Mutational analysis of a nanobody against a LuxR-type helix-turn-helix protein

Target, an HTH luxR-type domain-containing protein from Streptosporangiaceae (possibly a single domain): MTREDAVLAEPAVLSIPKLTEPAEYKMTPREMAVLTLLDEGLTAYAISRRLGIKEATVIKHKENIYRKLAVHDRVTALRKARHLGLLPPFTHENDAPRGPSTPVG

Starting binder, a nanobody (VHH): EVQLVESGGGLVQAGGSLGLSCSASGLTVSGGYNGWYRQAPGKQREFVARIIFEGITSYADTVKGRFTISRDNAKNTVYLQMNSLKPEDTAVYYCSSFQPGGREYWGQGTLVTVSS

Folding the sequences together gives this model.
Amino acid sequence: MTREDAVLAEPAVLSIPKLTEPAEYKMTPREMAVLTLLDEGLTAYAISRRLGIKEATVIKHKENIYRKLAVHDRVTALRKARHLGLLPPFTHENDAPRGPSTPVG
Amino acid sequence: EVQLVESGGGLVQAGGSLGLSCSASGLTVSGGYNGWYRQAPGKQREFVARIIFEGITSYADTVKGRFTISRDNAKNTVYLQMNSLKPEDTAVYYCSSFQPGGREYWGQGTLVTVSS
Repeated sequence: MTREDAVLAEPAVLSIPKLTEPAEYKMTPREMAVLTLLDEGLTAYAISRRLGIKEATVIKHKENIYRKLAVHDRVTALRKARHLGLLPPFTHENDAPRGPSTPVG
Repeated sequence: EVQLVESGGGLVQAGGSLGLSCSASGLTVSGGYNGWYRQAPGKQREFVARIIFEGITSYADTVKGRFTISRDNAKNTVYLQMNSLKPEDTAVYYCSSFQPGGREYWGQGTLVTVSS
């Protein structure tokens, strides 16, 4: 097993926070808020109004998020974030029922 | 063990108000996503409200202006204040909690019935 695979056997009692790895991706709380609002379908302008910050600042957060996730657009960013467990598996944009299979349903 | 316990559901007349509570144990509500969803008989579950990082709230269009989500970190509890209730608001209401890197947890639901 390589060190990359070994992952730190950091505290075996590791609760979820260290395994979540927002810190591994260096995601700040503000970046997590922006990511979540992107997942809700808001534009950078709408996010800026919601957070009470300048739109340019939101765009900078988006750039940082995309760089940290190694992606180049919103769709892939959200898909990867959900895969990594940074976003919940069900969001309001999934209006299908909680199905036993794909969340479409 | 993580538990989410909804309370406050019941029968209320149209135009009335009702407050729901979601008490959490085994997780801390302040560090993640907390939400309310509802499911009417024969319909798909739908989003109602969510409170996320830094206290940012979001609402479904059908409840904006009438419902308010809030969170009391000291009591580890999430609330949904529902005003100006309509028969269309009749549903089982579920609270949810998700922290990044963790699981999404759901309560068992509380029934809200709005009659005319």

The site comprises a helical face of the target, where Met32, Thr36, Leu37 and Leu51 lie among the charged Arg30, Glu40 and Arg50, and a largely nonpolar loop from Gly85 to Pro89. The binder's CDR2 meets the helices, CDR3 meets the loop, and Tyr33 of CDR1 touches both. Numbering is sequential along each chain and follows no antibody scheme.

All structures and binding outcomes here are computed predictions, not measurements. Each variant is made from the best design so far, the incumbent, and compared with it.

(1) S58K replaces a CDR2 serine that hydrogen-bonds to target Glu40 and Arg50. When it is introduced, the predicted complex is tighter, and S58K is carried forward. Lys58 rests against Glu40, and the binder shifts, bringing its Arg45 to target Pro97 and its Glu54 to target Ala33. A positive charge probably suits the neighbourhood of Glu40, although no salt bridge appears.

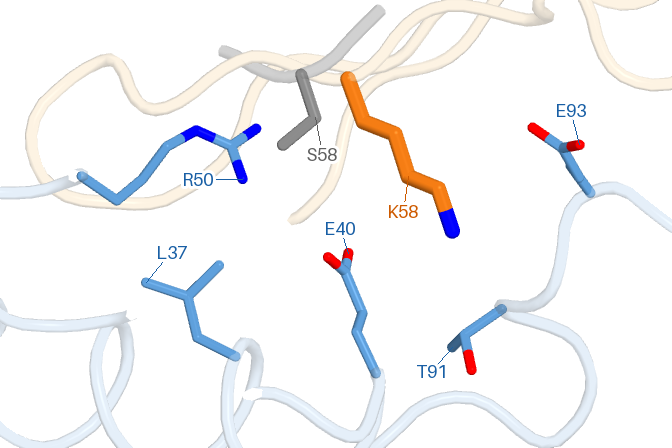
S58K, with the old side chain in gray, the new in orange, and target residues including Glu40 and Arg50 in blue. Dashes in these pictures mark polar contacts in a single prediction; the text counts only contacts that most of the models share.

(2) S30R changes a CDR1 serine with no stable target contact. On this prediction, it would leave binding about the same, and the incumbent stands. The arginine also finds no partner, although the binder shifts and loses contacts with target Pro97 and Arg50.

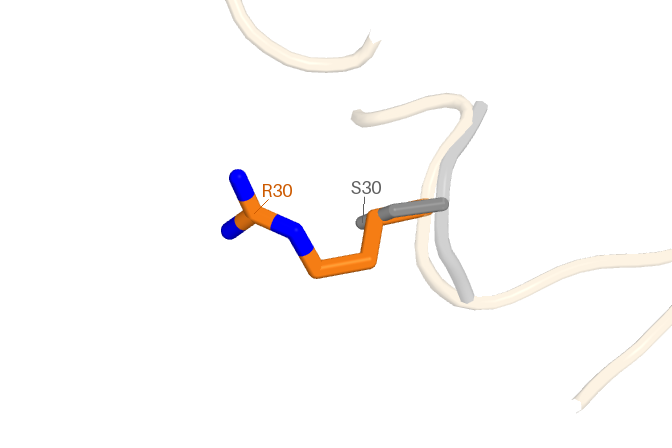
S30R, with no target residue near enough to draw.

(3) G101H adds a side chain in CDR3, where Gly101 shares a backbone hydrogen bond with target Gly85. The binder is expected to bind about as tightly, and the mutation is not kept. His101 retains that bond, adds another to the target's Leu84 backbone and touches Leu86, with no evident benefit.

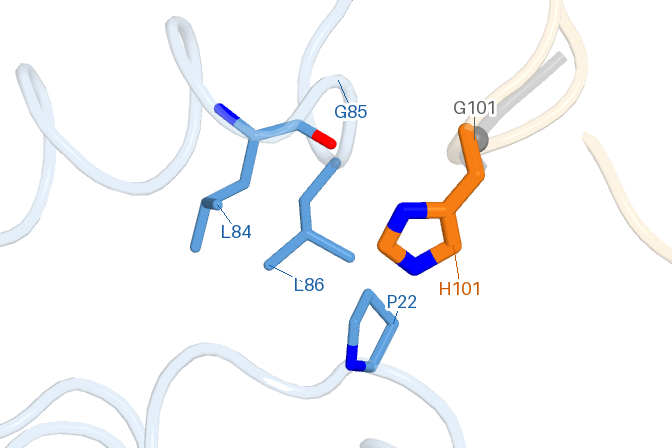
G101H beside target Leu84, Gly85 and Leu86.

(4) R50H replaces the binder's Arg50, in CDR2, which forms a salt bridge with target Glu40. This variant is predicted to be a weaker binder than the incumbent. His50 still hydrogen-bonds to Glu40, but a shorter, mostly neutral side chain probably cannot replace the charge pairing.

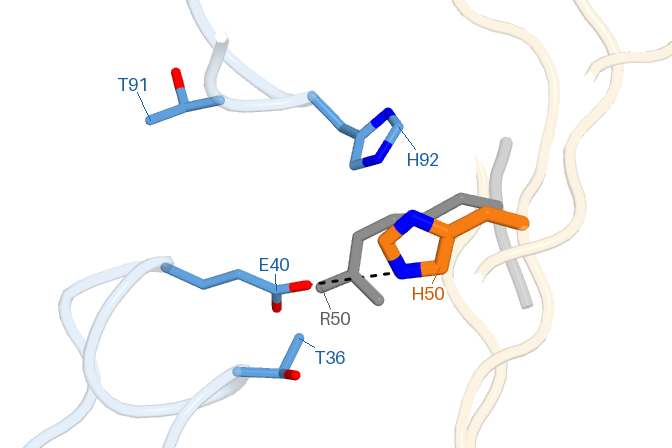
R50H near target Thr36 and Glu40.

(5) Y33L+E54Y alters CDR1 and CDR2. Tyr33 hydrogen-bonds to target Thr36 and the Leu86 backbone and lies against Pro88; Glu54 pairs with target Arg30 and touches Pro29 and Ala33. The variant underperforms the incumbent in predicted binding. It cannot be placed reliably on the target, so contacts do not explain the loss or assign it to either mutation.

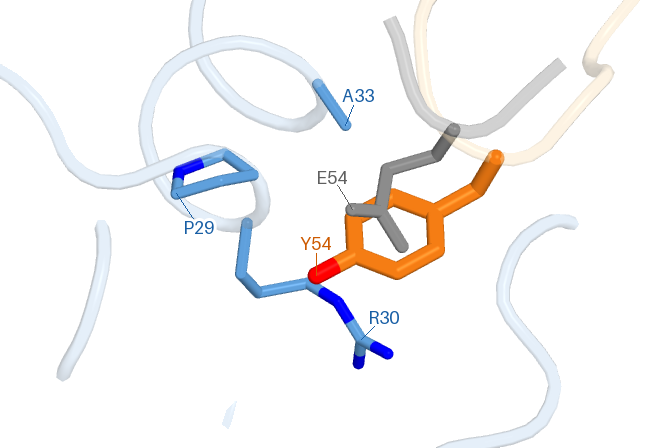
E54Y, from the double variant, with target Pro29, Arg30 and Ala33.

(6) Y33I+R103L replaces the tyrosine spanning target Thr36, Leu86 and Pro88, and a CDR3 arginine with no stable partner. Following these mutations, the modelled binder binds more weakly. Ile33 keeps only Pro88, and Leu103 grazes target Leu19. New contacts elsewhere, with target Leu37 and Leu86, do not compensate. Loss of the aromatic ring is a plausible cause, but is not isolated.

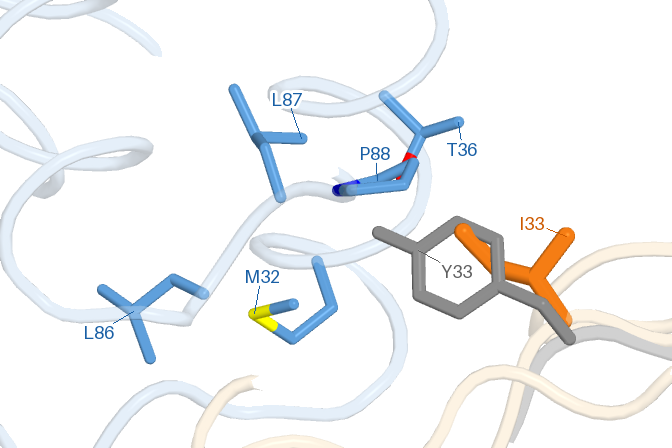
Y33I among target Thr36, Leu86 and Pro88.

(7) R50N+K58R changes two binder residues facing target Glu40: Arg50 pairs with it and Lys58 lies against it. With both introduced, the computed complex is weaker. Arg58 takes over the salt bridge, Asn50 only brushes target Thr91, and binder Tyr33 loses its bond to Leu86. A bridge from position 58 apparently does not substitute for arginine at 50.

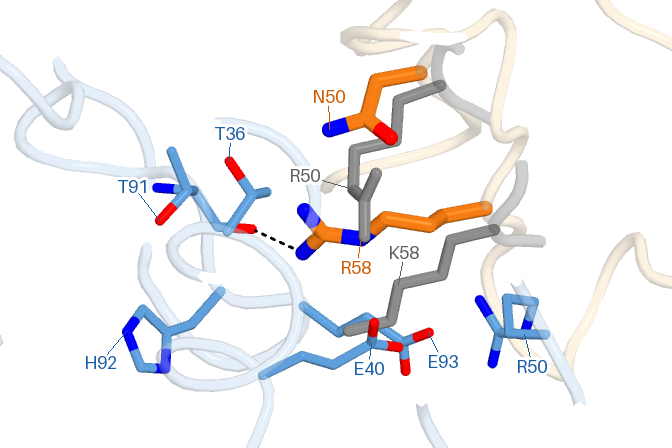
R50N+K58R near target Glu40, Arg50 and Thr91.

(8) F53W+T57Y enlarges two CDR2 residues. Phe53 covers target Pro29, Met32 and Ala33, and the Thr57 backbone hydrogen-bonds to target Arg50. On this prediction, the pair would make binding far weaker. No dependable pose emerges; the added bulk may not fit against the helices, but either mutation could be responsible.

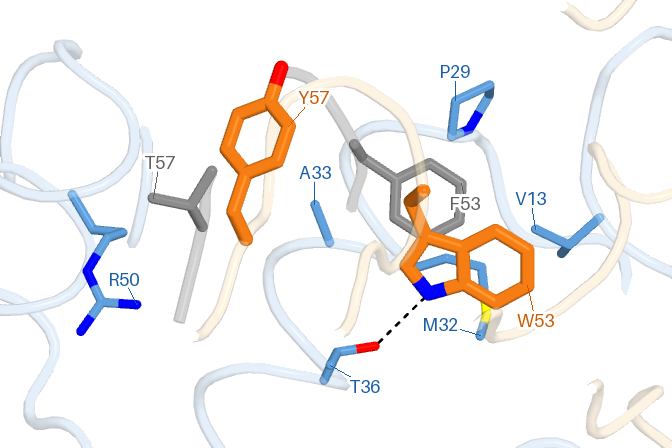
F53W+T57Y with target Pro29, Met32, Ala33 and Arg50.

(9) Y33H changes the ring that contacts target Thr36, Pro88 and the Leu86 backbone. With it, the binder is expected to bind less tightly. His33 keeps the Thr36 hydrogen bond and the packing on Thr36 and Pro88, but no longer bonds to Leu86. A smaller, more polar ring probably suits these largely nonpolar surroundings less well.

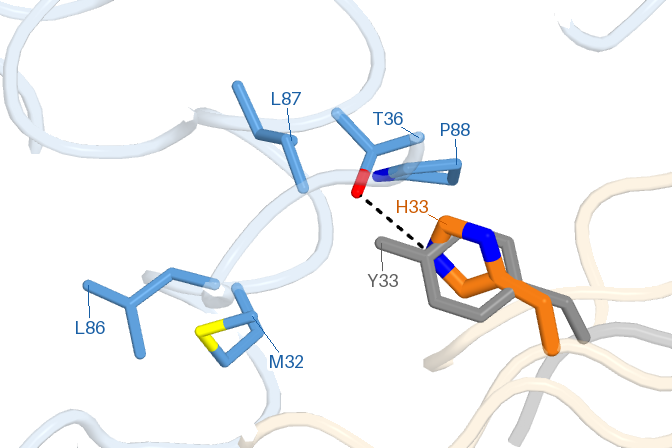
Y33H beside target Thr36, Leu86 and Pro88.

(10) E54Y, now alone, replaces the glutamate paired with target Arg30. Of variant and incumbent, the variant is predicted to be the weaker binder. Tyr54 still lies against Pro29, Arg30 and Ala33, but a hydrogen bond replaces the salt bridge, and binder Tyr33 loses its bond to Leu86. The negative charge seems to matter here.

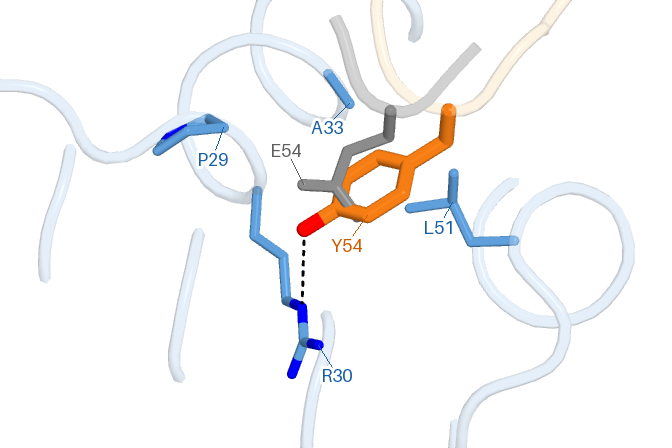
E54Y with target Pro29, Arg30, Ala33 and Leu51.

(11) Y33A leaves a methyl group where tyrosine meets target Thr36, Leu86 and Pro88. This variant falls far below the incumbent in modelled binding. Its position on the target is uncertain, and removing the ring probably leaves a gap between the target's helix and loop.

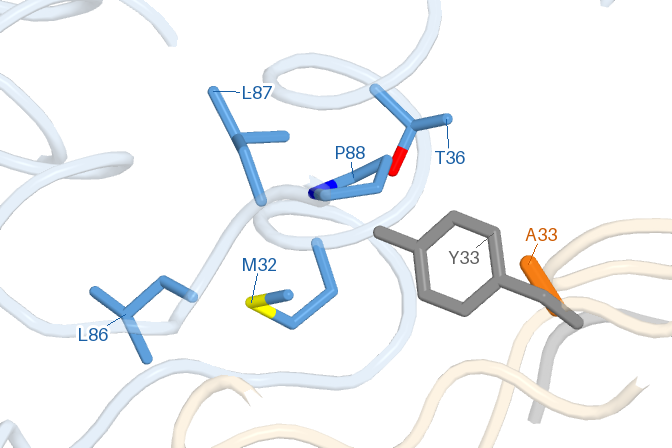
Y33A with target Met32, Thr36 and Pro88.

(12) R50Y puts tyrosine in place of the binder arginine paired with target Glu40. Following this mutation, the binder is predicted to bind more weakly. Like histidine, Tyr50 offers Glu40 only a hydrogen bond, which again suggests a need for positive charge.

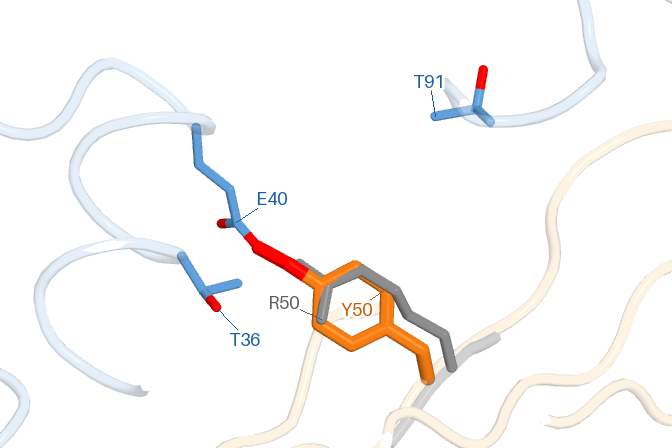
R50Y near target Thr36, Glu40 and Thr91.

(13) T57I+G101P changes two residues that hydrogen-bond through their backbones, Thr57 to target Arg50 and Gly101 to target Gly85. When they are introduced, the predicted complex is weaker. The binder shifts and both bonds disappear: Ile57 has no stable contact, and Pro101 only skims target Leu84 to Leu86. Proline lacks an amide hydrogen and restricts the backbone, which may contribute, though its effect is not isolated.

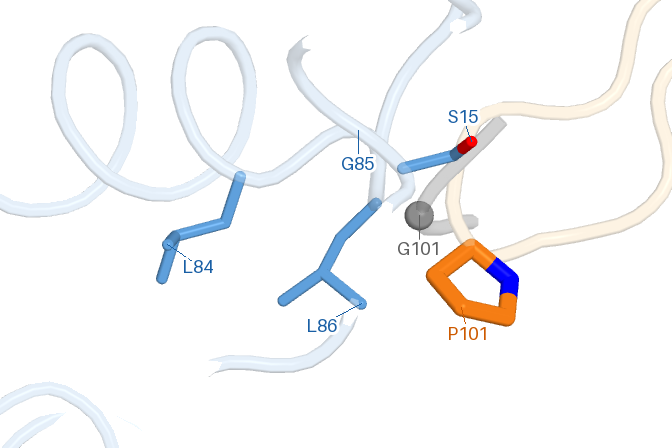
G101P beside target Leu84, Gly85 and Leu86.

(14) F98V replaces the CDR3 phenylalanine lying along target Leu87, Pro88 and Pro89. On this prediction, it would make binding far weaker. No reliable arrangement of the complex results; valine is probably too short to cover this stretch of loop.

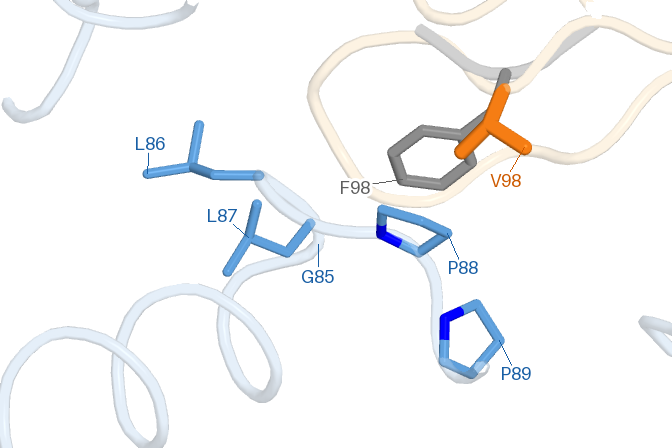
F98V with target Leu87, Pro88 and Pro89.

(15) F98Y adds a hydroxyl to the same ring on target Leu87, Pro88 and Pro89. With it, the binder is expected to bind far more tightly, and F98Y joins S58K in the incumbent. Tyr98 preserves the packing, extends it to target Gly85, and hydrogen-bonds to the backbone of Gly85 and Leu87. The gain probably comes from satisfying the loop's polar backbone while still covering its nonpolar side chains.

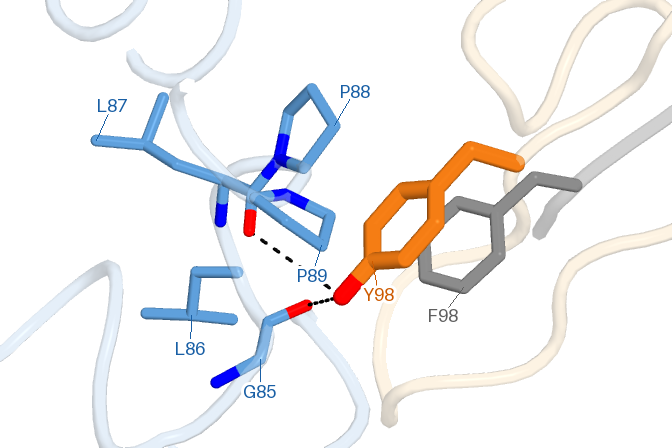
F98Y along the target loop from Gly85 to Pro89.

(16) I52A+I56V shortens two CDR2 residues, Ile52 on target Thr36 and Ile56 on target Arg50 and Leu51. This variant is predicted to be the stronger binder, and both mutations are carried forward. Ala52 scarcely reaches Thr36, and Val56 settles on target Leu37. Binder Lys58 regains contact with Glu40, while Tyr33 loses one with Leu87. Smaller side chains may let CDR2 seat better, but neither mutation can be credited alone.

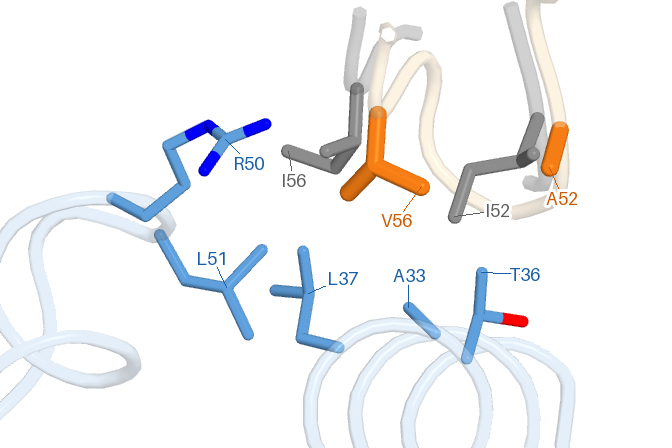
I52A+I56V near target Thr36, Leu37, Arg50 and Leu51.

(17) F53L replaces the ring now resting on target Met32 and Ala33. The variant underperforms the incumbent in predicted binding by a wide margin. Leu53 touches target Pro29 and Met32 but leaves Ala33. A flat ring may fit this helical surface better, although the modest change in contacts does not explain so large a loss.

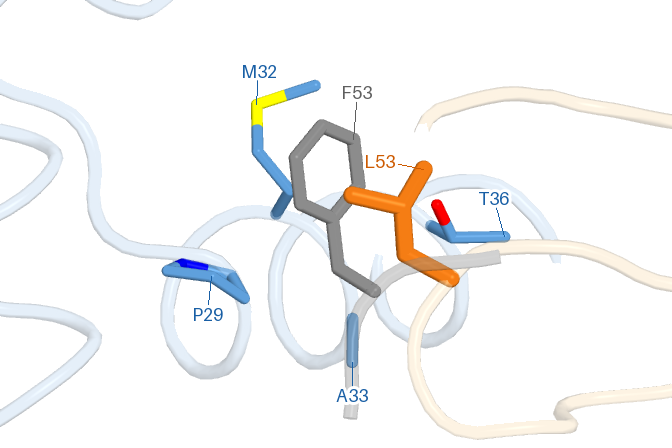
F53L beside target Pro29, Met32 and Ala33.

(18) G55D adds a charge at a CDR2 glycine with no stable target contact. Following it, modelled binding is about as strong as before, and the incumbent stands. Asp55 likewise has no partner, and the loss of a contact between framework Phe47 and target Glu93 has no evident cost.

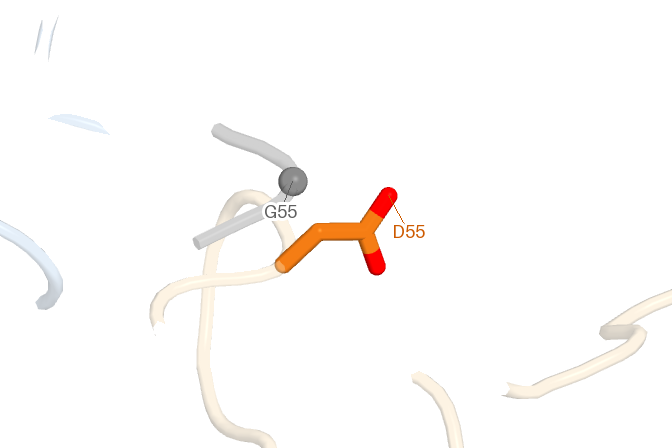
G55D, with no target residue close enough to appear.

(19) Y33F removes the hydroxyl through which binder Tyr33 bonds to target Thr36 and the Leu86 backbone. When it is introduced, the predicted complex is about as tight, and the incumbent is retained. Phe33 makes neither bond but lies against target Met32, Thr36, Leu87 and Pro88; a salt bridge from binder Arg103 to target Glu21 also disappears. Ring packing therefore seems to matter more at position 33 than hydrogen bonding.

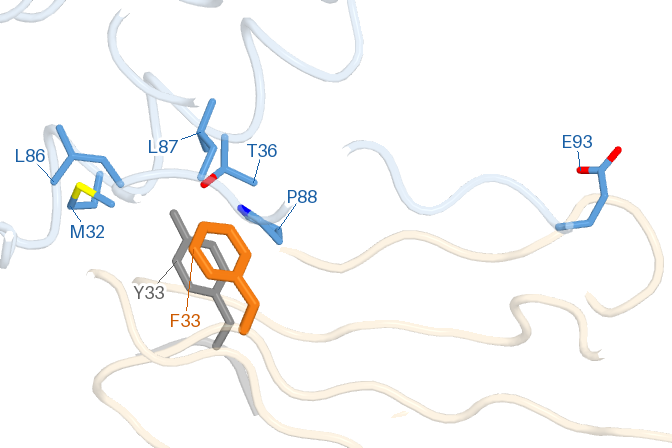
Y33F among target Met32, Thr36, Leu87 and Pro88.

The best design, I52A+I56V+S58K+F98Y, has the sequence: EVQLVESGGGLVQAGGSLGLSCSASGLTVSGGYNGWYRQAPGKQREFVARIAFEGVTKYADTVKGRFTISRDNAKNTVYLQMNSLKPEDTAVYYCSSYQPGGREYWGQGTLVTVSS

It is predicted to bind far more strongly than the starting binder, through a confidently modelled interface. Beyond the central contacts, binder Tyr37, Phe47, Arg50 and Glu104 engage the target's His92–Glu93 segment, and CDR3 reaches target Thr20 to Pro22.

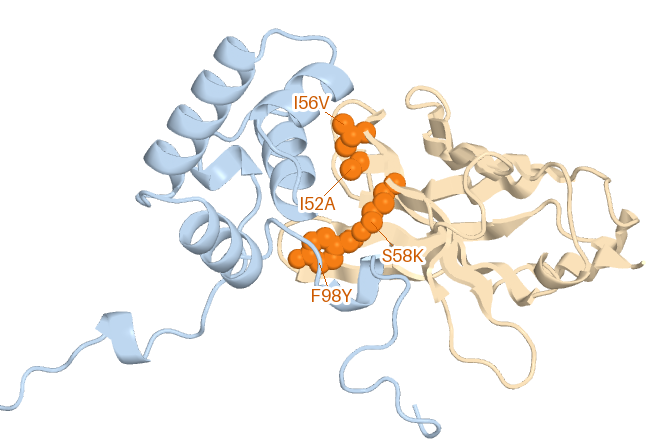
The final complex, with the target in pale blue, the binder in pale orange and the mutated side chains as orange spheres.

Against this target, the predictions favor three aromatic residues in the binder: tyrosine or phenylalanine at 33, between target Thr36 and Pro88; phenylalanine at 53, over Met32 and Ala33; and tyrosine at 98, which both covers the Gly85–Pro89 loop and bonds to its backbone. Around these they favor complementary charges, with binder Arg50 and Lys58 facing target Glu40 and binder Glu54 facing target Arg30. Alanine at 52 and valine at 56 are favored as a pair, and the backbone hydrogen bonds at 57 and 101 appear worth preserving.

The predictions disfavor smaller or aliphatic replacements for the three rings, neutral residues at binder positions 50 and 54, and the combinations F53W+T57Y and T57I+G101P. Charges added at binder positions 30 and 55, which make no stable target contact, bring no predicted gain.